# Design review: a minibinder against UPF0102 protein DE176_04490

The starting design was a 72-residue minibinder that set two helices and a loop against the UPF0102 protein DE176_04490, from Bacillota. All structures and binding outcomes here were computed, and none was measured in an experiment.

Target sequence: MLLGRYGEALAAEYLRKKGCRILAMNYRTRLGELDVIAADRRYVIFAEVKLRKNAAFAEAREFVTFAKRQKLAAAAEEWLQKNPQKLQPRFDVIEIYAPDGVDTIKPDIRHWENAFTLD

Starting design: DNEEVKDAMRIIKALVDNYLEKEGIPPGSPEAKKIAKAKYKRNGKFLGVSEENIEALKKAFDEFLKELEKQQ

A model of the two together, with the target as the first chain:
Amino acid sequence: MLLGRYGEALAAEYLRKKGCRILAMNYRTRLGELDVIAADRRYVIFAEVKLRKNAAFAEAREFVTFAKRQKLAAAAEEWLQKNPQKLQPRFDVIEIYAPDGVDTIKPDIRHWENAFTLD
Amino acid sequence: DNEEVKDAMRIIKALVDNYLEKEGIPPGSPEAKKIAKAKYKRNGKFLGVSEENIEALKKAFDEFLKELEKQQ
């Protein structure tokens, strides 16, 4: 829980620095959970946060399984119904390399915009 | 001992310390205090602290600010 929340806070700080507004974090539904919900001028962004302690894995397109994508879609639809937007939805992955967890001095952040789509 | 508050403060401290280190800002400087307050304001509501524990979080953050000033 602590480490996951730390990763989400780092992702939110990263997105704010890129000019996004943070709309929600850790949004839970019966069907799934959204890590970070952000918006810029063109997109409402549903960002999945992946915190890892080693650099060996760098396959962004396989970060989220098909079953997980369905849960994210359901949660995003619920949020959008409660929070109508005119912006185009986008699903991102933010990968954070933090070998010492919350004690990591310079966590490395990689951002995969539009990492997957909902078919 | 309030685990929600401890966890939240651990995250706030990490965000502040990492930012100060990255930007080369001394912990005891007026800039460090301003940044810590900004990080607290932006993130405090997203860190899983229940409404009943918000006052305890504020007290813990105020103690962190005092600690920052002493690091000069």

The binder's first helix crossed a largely hydrophobic patch. Its Asp7, Arg10, Ile11, Ala14 and Leu15 covered target Leu2, Arg5, Tyr6, Ala9 and Leu10, while its Asn18 hydrogen-bonded to target Tyr6 and the backbone of target Thr104. The second helix faced charged ground, with binder Lys39, Arg42 and Asn43 meeting target Glu13 and Arg16. From the following loop, binder Phe46 rested on target strand residues Ile22, Ala24 and Met25.

## Serine in place of Ile11

The first design put serine in place of Ile11, and the predicted call was a large loss of binding. Isoleucine had packed against target Leu2, Arg5 and Tyr6, whereas the mutant could not be placed reliably. A small polar side chain probably left too much of that patch uncovered.

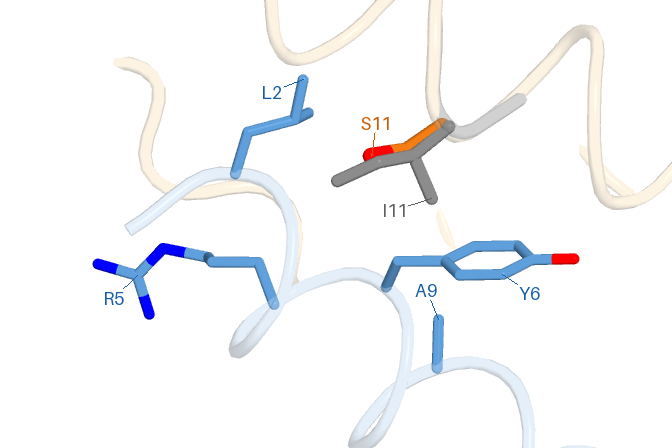
Serine (orange) in place of Ile11 (gray), overlaid on the earlier pose, with target Leu2, Arg5, Tyr6 and Ala9 in blue. Here and below, any dashes link polar atoms that lie close in one sampled model; the text follows the consensus of the predictions, so the two can differ.

## Aspartate in place of Arg42

With aspartate in place of Arg42, predicted affinity appeared higher than the incumbent's, and the mutation was carried forward. Both residues lay against target Arg16 and made a backbone hydrogen bond to it, and binder Leu15 now also reached target Glu13. Removing a positive charge beside Arg16 may have outweighed the cost of bringing a negative one near Glu13.

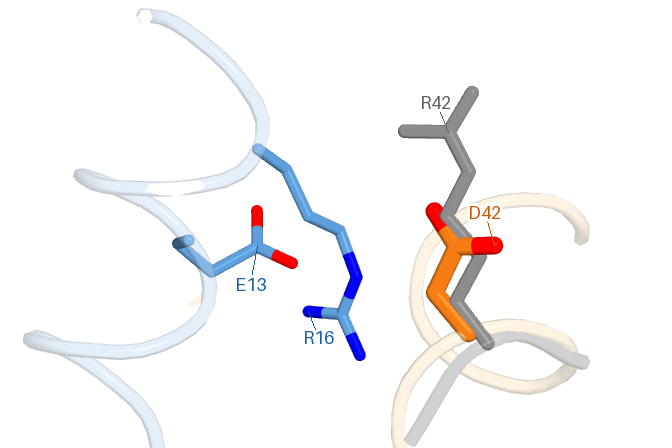
Aspartate in place of Arg42, with target Glu13 and Arg16.

## Tyrosine in place of Ile11, glutamine in place of Asn43

The binder with tyrosine in place of Ile11 and glutamine in place of Asn43 was predicted to fall far short of the incumbent. No dependable pose emerged. Tyrosine may have crowded target Leu2, Arg5 and Tyr6, or the longer amide may have missed asparagine's hydrogen bonds to target Glu13 and Arg16.

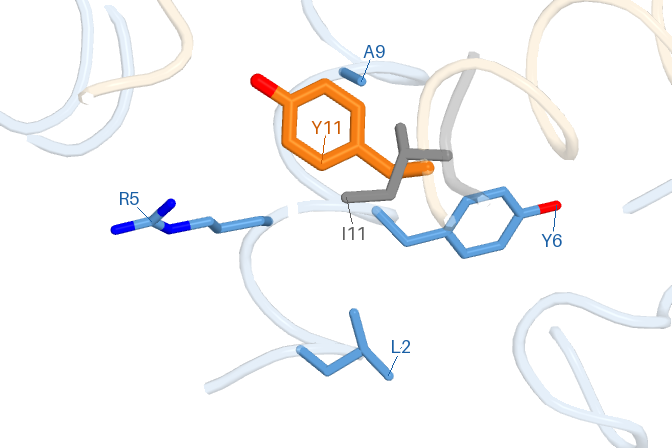
Tyrosine in place of Ile11, with target Leu2, Arg5, Tyr6 and Ala9.

## Glutamine in place of Phe46

When glutamine was put in place of Phe46, contact with the target was expected to weaken sharply. The ring had covered target Ile22, Ala24 and Met25, and without it the binder's position became uncertain. A flexible polar amide was presumably a poor match for that nonpolar stretch of strand.

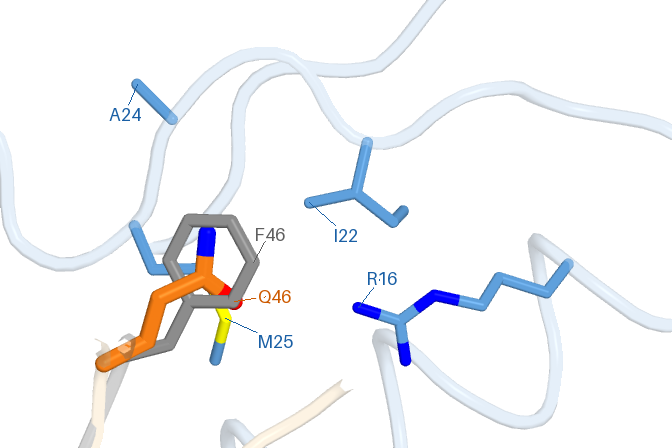
Glutamine in place of Phe46, with target Arg16, Ile22, Ala24 and Met25.

## Tyrosine in place of Lys39

Once tyrosine was introduced in place of Lys39, the modelled interaction weakened. A salt bridge to target Glu13 became a hydrogen bond, which suggested that the charge mattered. The first helix also suffered: binder Ala14 and Asn18 lost their contacts with target Tyr6, and binder Leu15 no longer met Glu13.

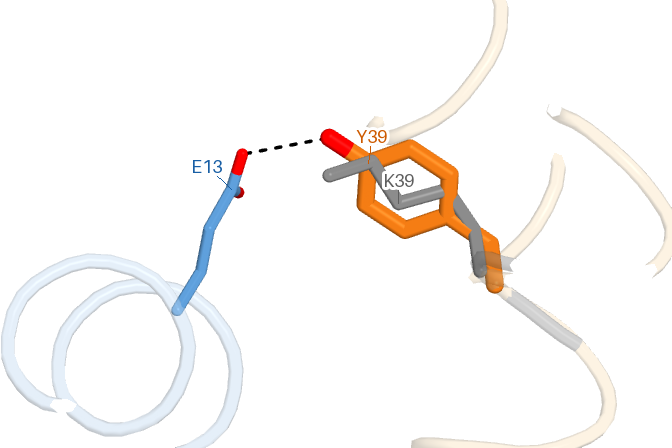
Tyrosine in place of Lys39, with target Glu13.

## Isoleucine in place of Arg10, arginine in place of Lys22

This design put isoleucine in place of Arg10 and arginine in place of Lys22, and the predicted call was much stronger binding. Both mutations were kept. Isoleucine leaned on target Leu2, as arginine had. Binder Lys22 had sat near the like charge of target Lys17, but Arg22 hydrogen-bonded to the backbone of target Ile105 and lay along Ile105 and Lys106.

Binder Leu15 also gained target Tyr6, and binder Asn18 bonded to the backbone of target Val102, though binder Lys39 lost its packing against target Glu13. A firmer hold on the target loop was a plausible cause, but neither mutation was tested alone.

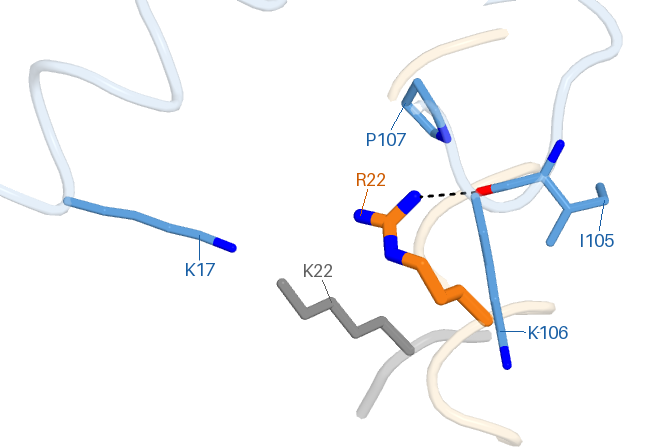
Arginine in place of Lys22, with target Lys17, Ile105, Lys106 and Pro107.

## Arginine in place of Leu15, valine in place of Leu47

With arginine in place of Leu15 and valine in place of Leu47, computed affinity seemed far below the incumbent's. Leu15 had nestled among target Tyr6, Leu10 and Glu13, and Leu47 had made a backbone hydrogen bond to target Arg5. The mutant found no convincing fit, perhaps because a charge was forced into the hydrophobic centre, although valine could also have disturbed the binder's loop.

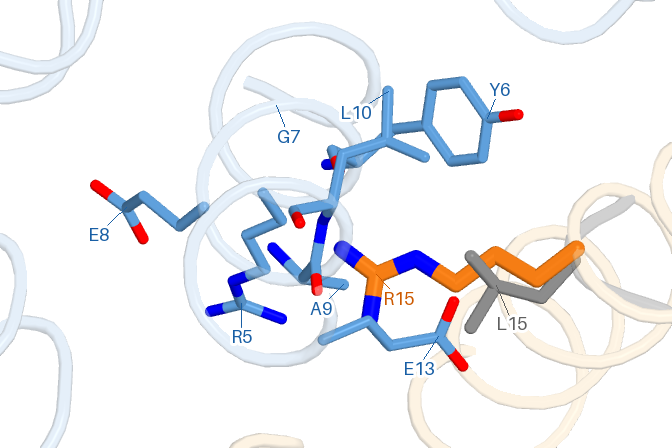
Arginine in place of Leu15, overlaid on the earlier pose, with target Tyr6, Ala9, Leu10 and Glu13.

## Methionine in place of Asn18, tyrosine in place of Phe46

The binder with methionine in place of Asn18 and tyrosine in place of Phe46 was predicted to underperform the incumbent by a wide margin. Its placement was unresolved. Methionine could not reproduce asparagine's hydrogen bonds to target Tyr6 and the backbone of target Val102 and Thr104, while tyrosine added a hydroxyl to the ring that had covered the target strand. Either could have been responsible.

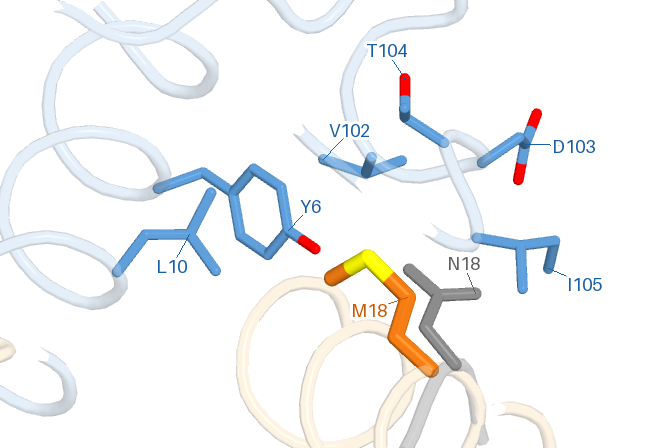
Methionine in place of Asn18, overlaid on the earlier pose, with target Tyr6, Val102, Thr104 and Ile105.

## Lysine in place of Asn43

When lysine stood in place of Asn43, the hold on the target was expected to loosen greatly. Asparagine had hydrogen-bonded to both target Glu13 and Arg16, and the mutant had no trustworthy pose. An amide can both donate and accept hydrogen bonds, whereas lysine only donates and may have been repelled by Arg16.

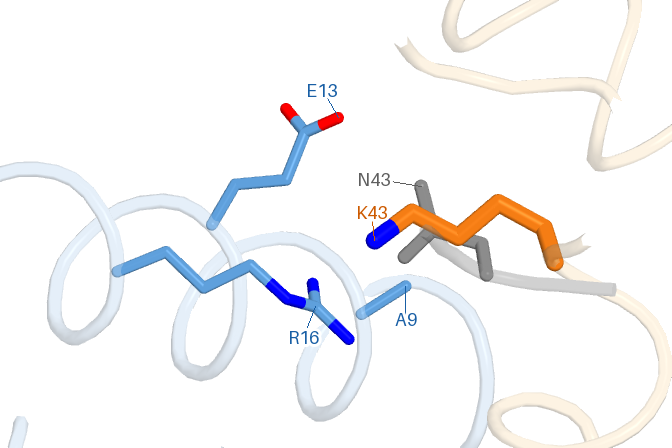
Lysine in place of Asn43, overlaid on the earlier pose, with target Ala9, Glu13 and Arg16.

## Isoleucine in place of Phe46, tyrosine in place of Gly48

Once isoleucine was in place of Phe46 and tyrosine in place of Gly48, the computed interaction became much weaker. The binder shifted, taking residue 46 from the target strand to target Ala9 and Leu10. Gly48 had grazed target Arg5, but tyrosine found no lasting partner. Binder Ala14 also parted from target Tyr6, and binder Asn43 from target Arg16. The loop may have needed its flat ring, its flexible glycine or both.

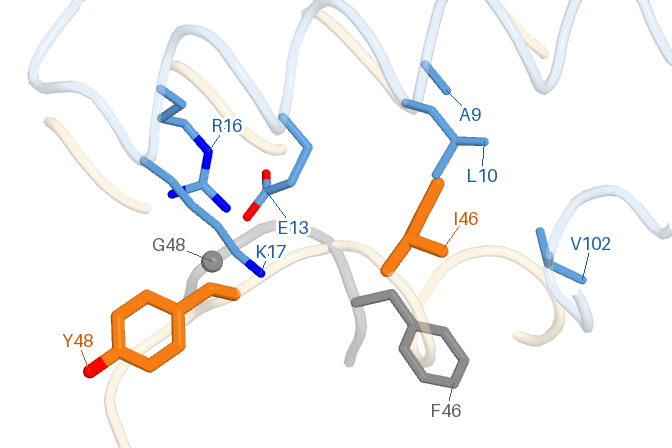
Isoleucine in place of Phe46 and tyrosine in place of Gly48, with the earlier binder overlaid and target Ala9, Leu10, Glu13 and Arg16.

## Serine in place of Asn18, tyrosine in place of Leu47

Here serine went in place of Asn18 and tyrosine in place of Leu47, and the prediction was for greatly reduced binding. The binder sat differently: Ser18 met target Arg5 instead of Tyr6 and the target loop, and Tyr47 only brushed target Glu13 and Arg16. Serine was perhaps too short to span asparagine's partners, though the bulkier loop residue may have contributed.

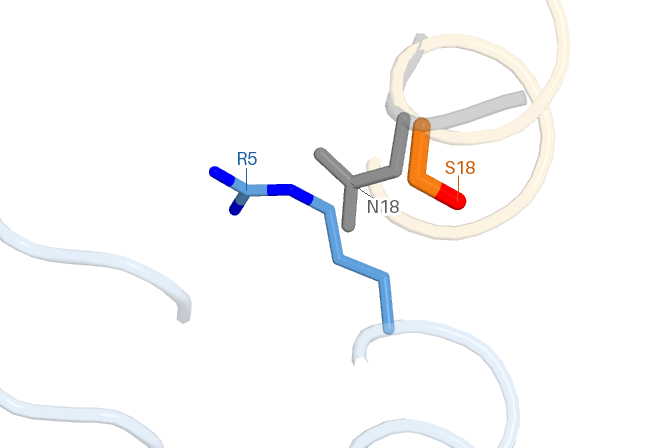
Serine in place of Asn18, with the earlier binder overlaid and target Arg5.

## Glutamate in place of Tyr19, valine in place of Lys39

With glutamate in place of Tyr19 and valine in place of Lys39, modelled affinity looked far lower than the incumbent's. In an altered pose, valine offered nothing for the lost salt bridge to target Glu13, and Glu19 scarcely reached target Leu2. Tyr19 had made no consistent target contact, but it may have supported the binder's own fold.

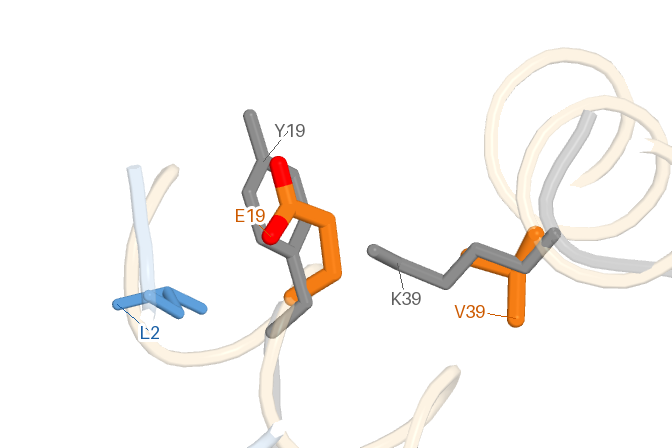
Glutamate in place of Tyr19 and valine in place of Lys39, with the earlier binder overlaid and target Leu2.

## Histidine in place of Asn43

The binder with histidine in place of Asn43 was predicted to trail far behind the incumbent. It could not be positioned with confidence. In this sequence, the larger ring apparently did not make up for asparagine's hydrogen bonds to target Glu13 and Arg16.

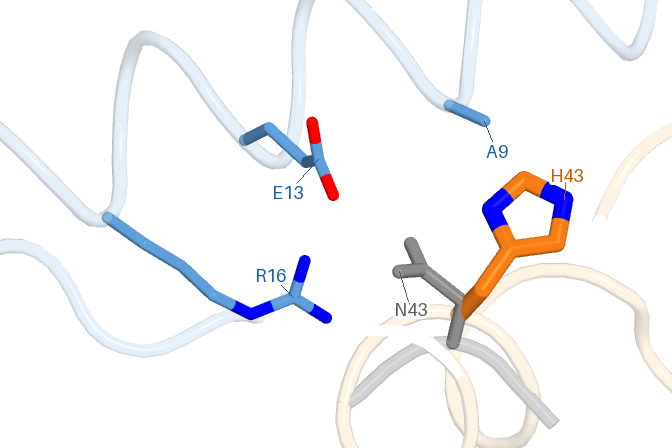
Histidine in place of Asn43, overlaid on the earlier pose, with target Ala9, Glu13 and Arg16.

## Lysine in place of Glu21, histidine in place of Asn43

When lysine in place of Glu21 accompanied histidine in place of Asn43, contact with the target was expected to strengthen, and this design became the incumbent. His43 gave up the bond to target Arg16, kept one to target Glu13, and packed against target Ala9 and Glu13. Lys21 rested on target Ile105 as glutamate had, and binder Asp7 gained a salt bridge to target Arg5.

Only Lys21 separated this design from the preceding one, so it made the difference when histidine was present. Its own contacts did not explain why.

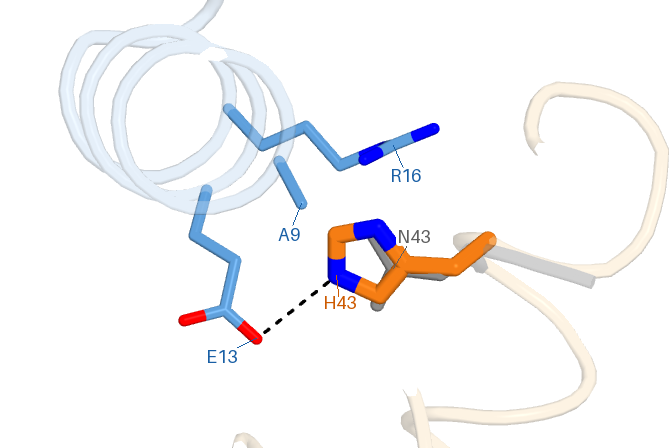
Histidine in place of Asn43, with target Ala9, Glu13 and Arg16.

## Tyrosine in place of Phe46

Once tyrosine alone was introduced in place of Phe46, the predicted interaction stayed about the same, and phenylalanine was retained. The ring still covered target Ile22 and Met25, and tyrosine added a hydrogen bond to the Ile22 backbone. Binder Leu47 gained packing against target Arg5, while binder Asp7 lost its salt bridge there. This tolerance suggested that methionine at position 18 had caused the earlier paired loss, although the surrounding sequence had since changed.

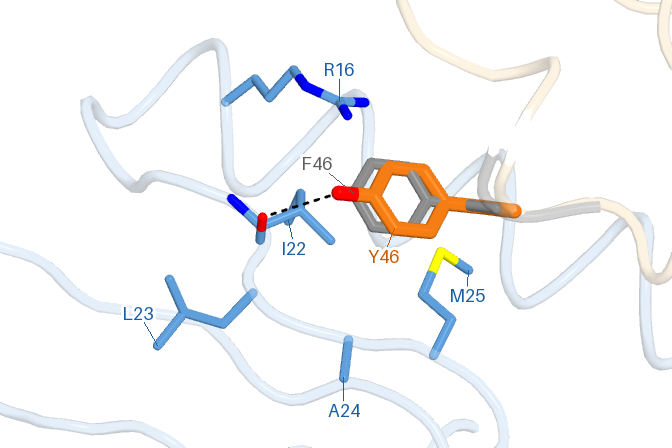
Tyrosine in place of Phe46, with target Arg16, Ile22, Leu23, Ala24 and Met25.

## Glycine in place of Ala14, methionine in place of Arg22

For glycine in place of Ala14 and methionine in place of Arg22, the predicted call was a steep drop in binding. Glycine lost alanine's contact with target Tyr6 and merely skimmed target Val102. Methionine still lay along target Ile105 and Lys106 but lacked the backbone hydrogen bond, and binder Leu15 lost target Ala9. The missing bond, the thinner packing or glycine's tendency to loosen helices could each have played a part.

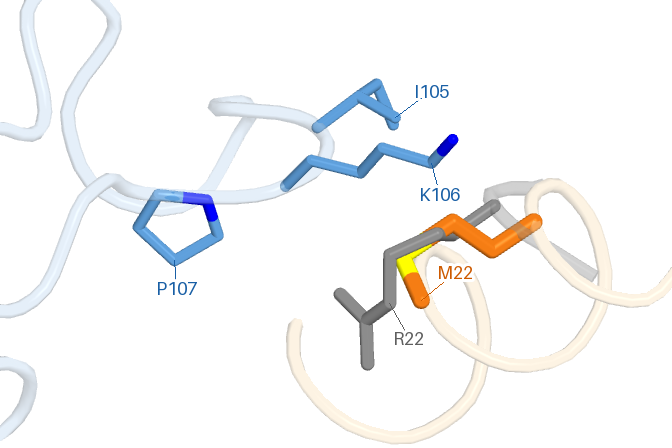
Methionine in place of Arg22, with target Ile105, Lys106 and Pro107.

## Glutamine in place of Asn18, phenylalanine in place of His43

With glutamine in place of Asn18 and phenylalanine in place of His43, predicted affinity appeared much lower than the incumbent's. Glutamine kept asparagine's hydrogen bonds but packed against target Tyr6 instead of Ile105, and binder Ala14 and Leu15 both lost Tyr6. Phenylalanine reached target Met25 but could not hydrogen-bond to target Glu13. The longer amide may have displaced its neighbours, or the lost polar contact may have been costly.

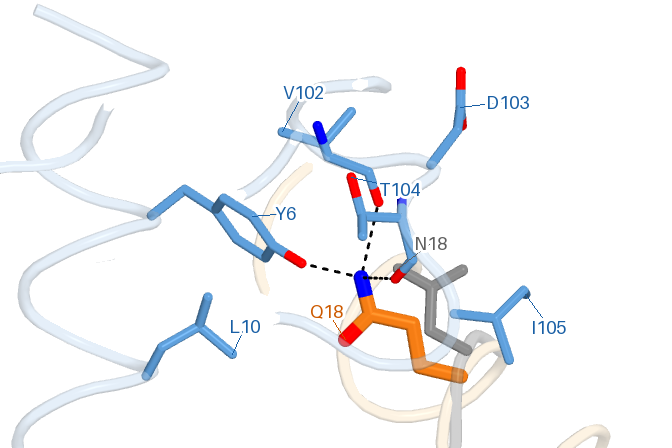
Glutamine in place of Asn18, with target Tyr6, Val102, Thr104 and Ile105.

## The resulting design and what the target wants

The best design overall carried isoleucine in place of Arg10, lysine in place of Glu21, arginine in place of Lys22, aspartate in place of Arg42 and histidine in place of Asn43. It was predicted to bind far better than the start, with a confidently modelled interface.

Final design: DNEEVKDAMIIIKALVDNYLKREGIPPGSPEAKKIAKAKYKDHGKFLGVSEENIEALKKAFDEFLKELEKQQ

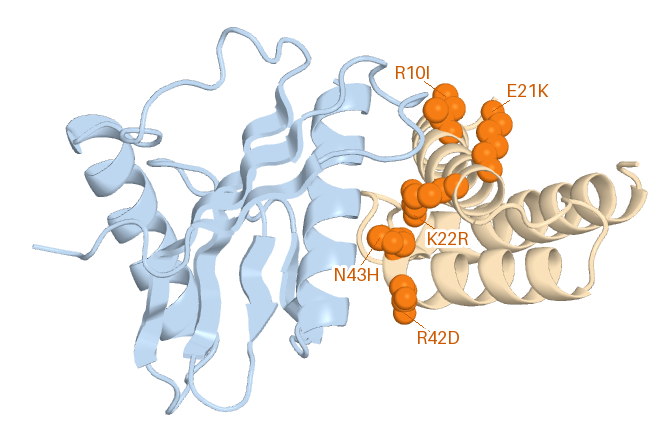
The whole final complex, with the target pale blue, the binder pale orange and side chains that differ from the start as orange spheres.

The predictions favored a compact aliphatic centre, with binder Ile11, Ala14 and Leu15 around target Tyr6. Beside it, they favored hydrogen bonds to the backbone of the target loop, from a short amide at binder position 18 and arginine at 22. Of these positions, only 11 was tested alone. Over target Ile22 and Met25, they preferred an aromatic ring at binder position 46, either phenylalanine or tyrosine.

Facing target Glu13 and Arg16, the preferred binder residues were lysine at 39, aspartate over arginine at 42, and a hydrogen-bond partner for Glu13 at 43: asparagine, or histidine when binder Lys21 was present. The predictions argued against serine at 11, tyrosine at 39, lysine at 43 and glutamine at 46. Less certainly, because the mutations came in pairs, they also argued against a charge at 15, glycine at 14 and replacing Asn18.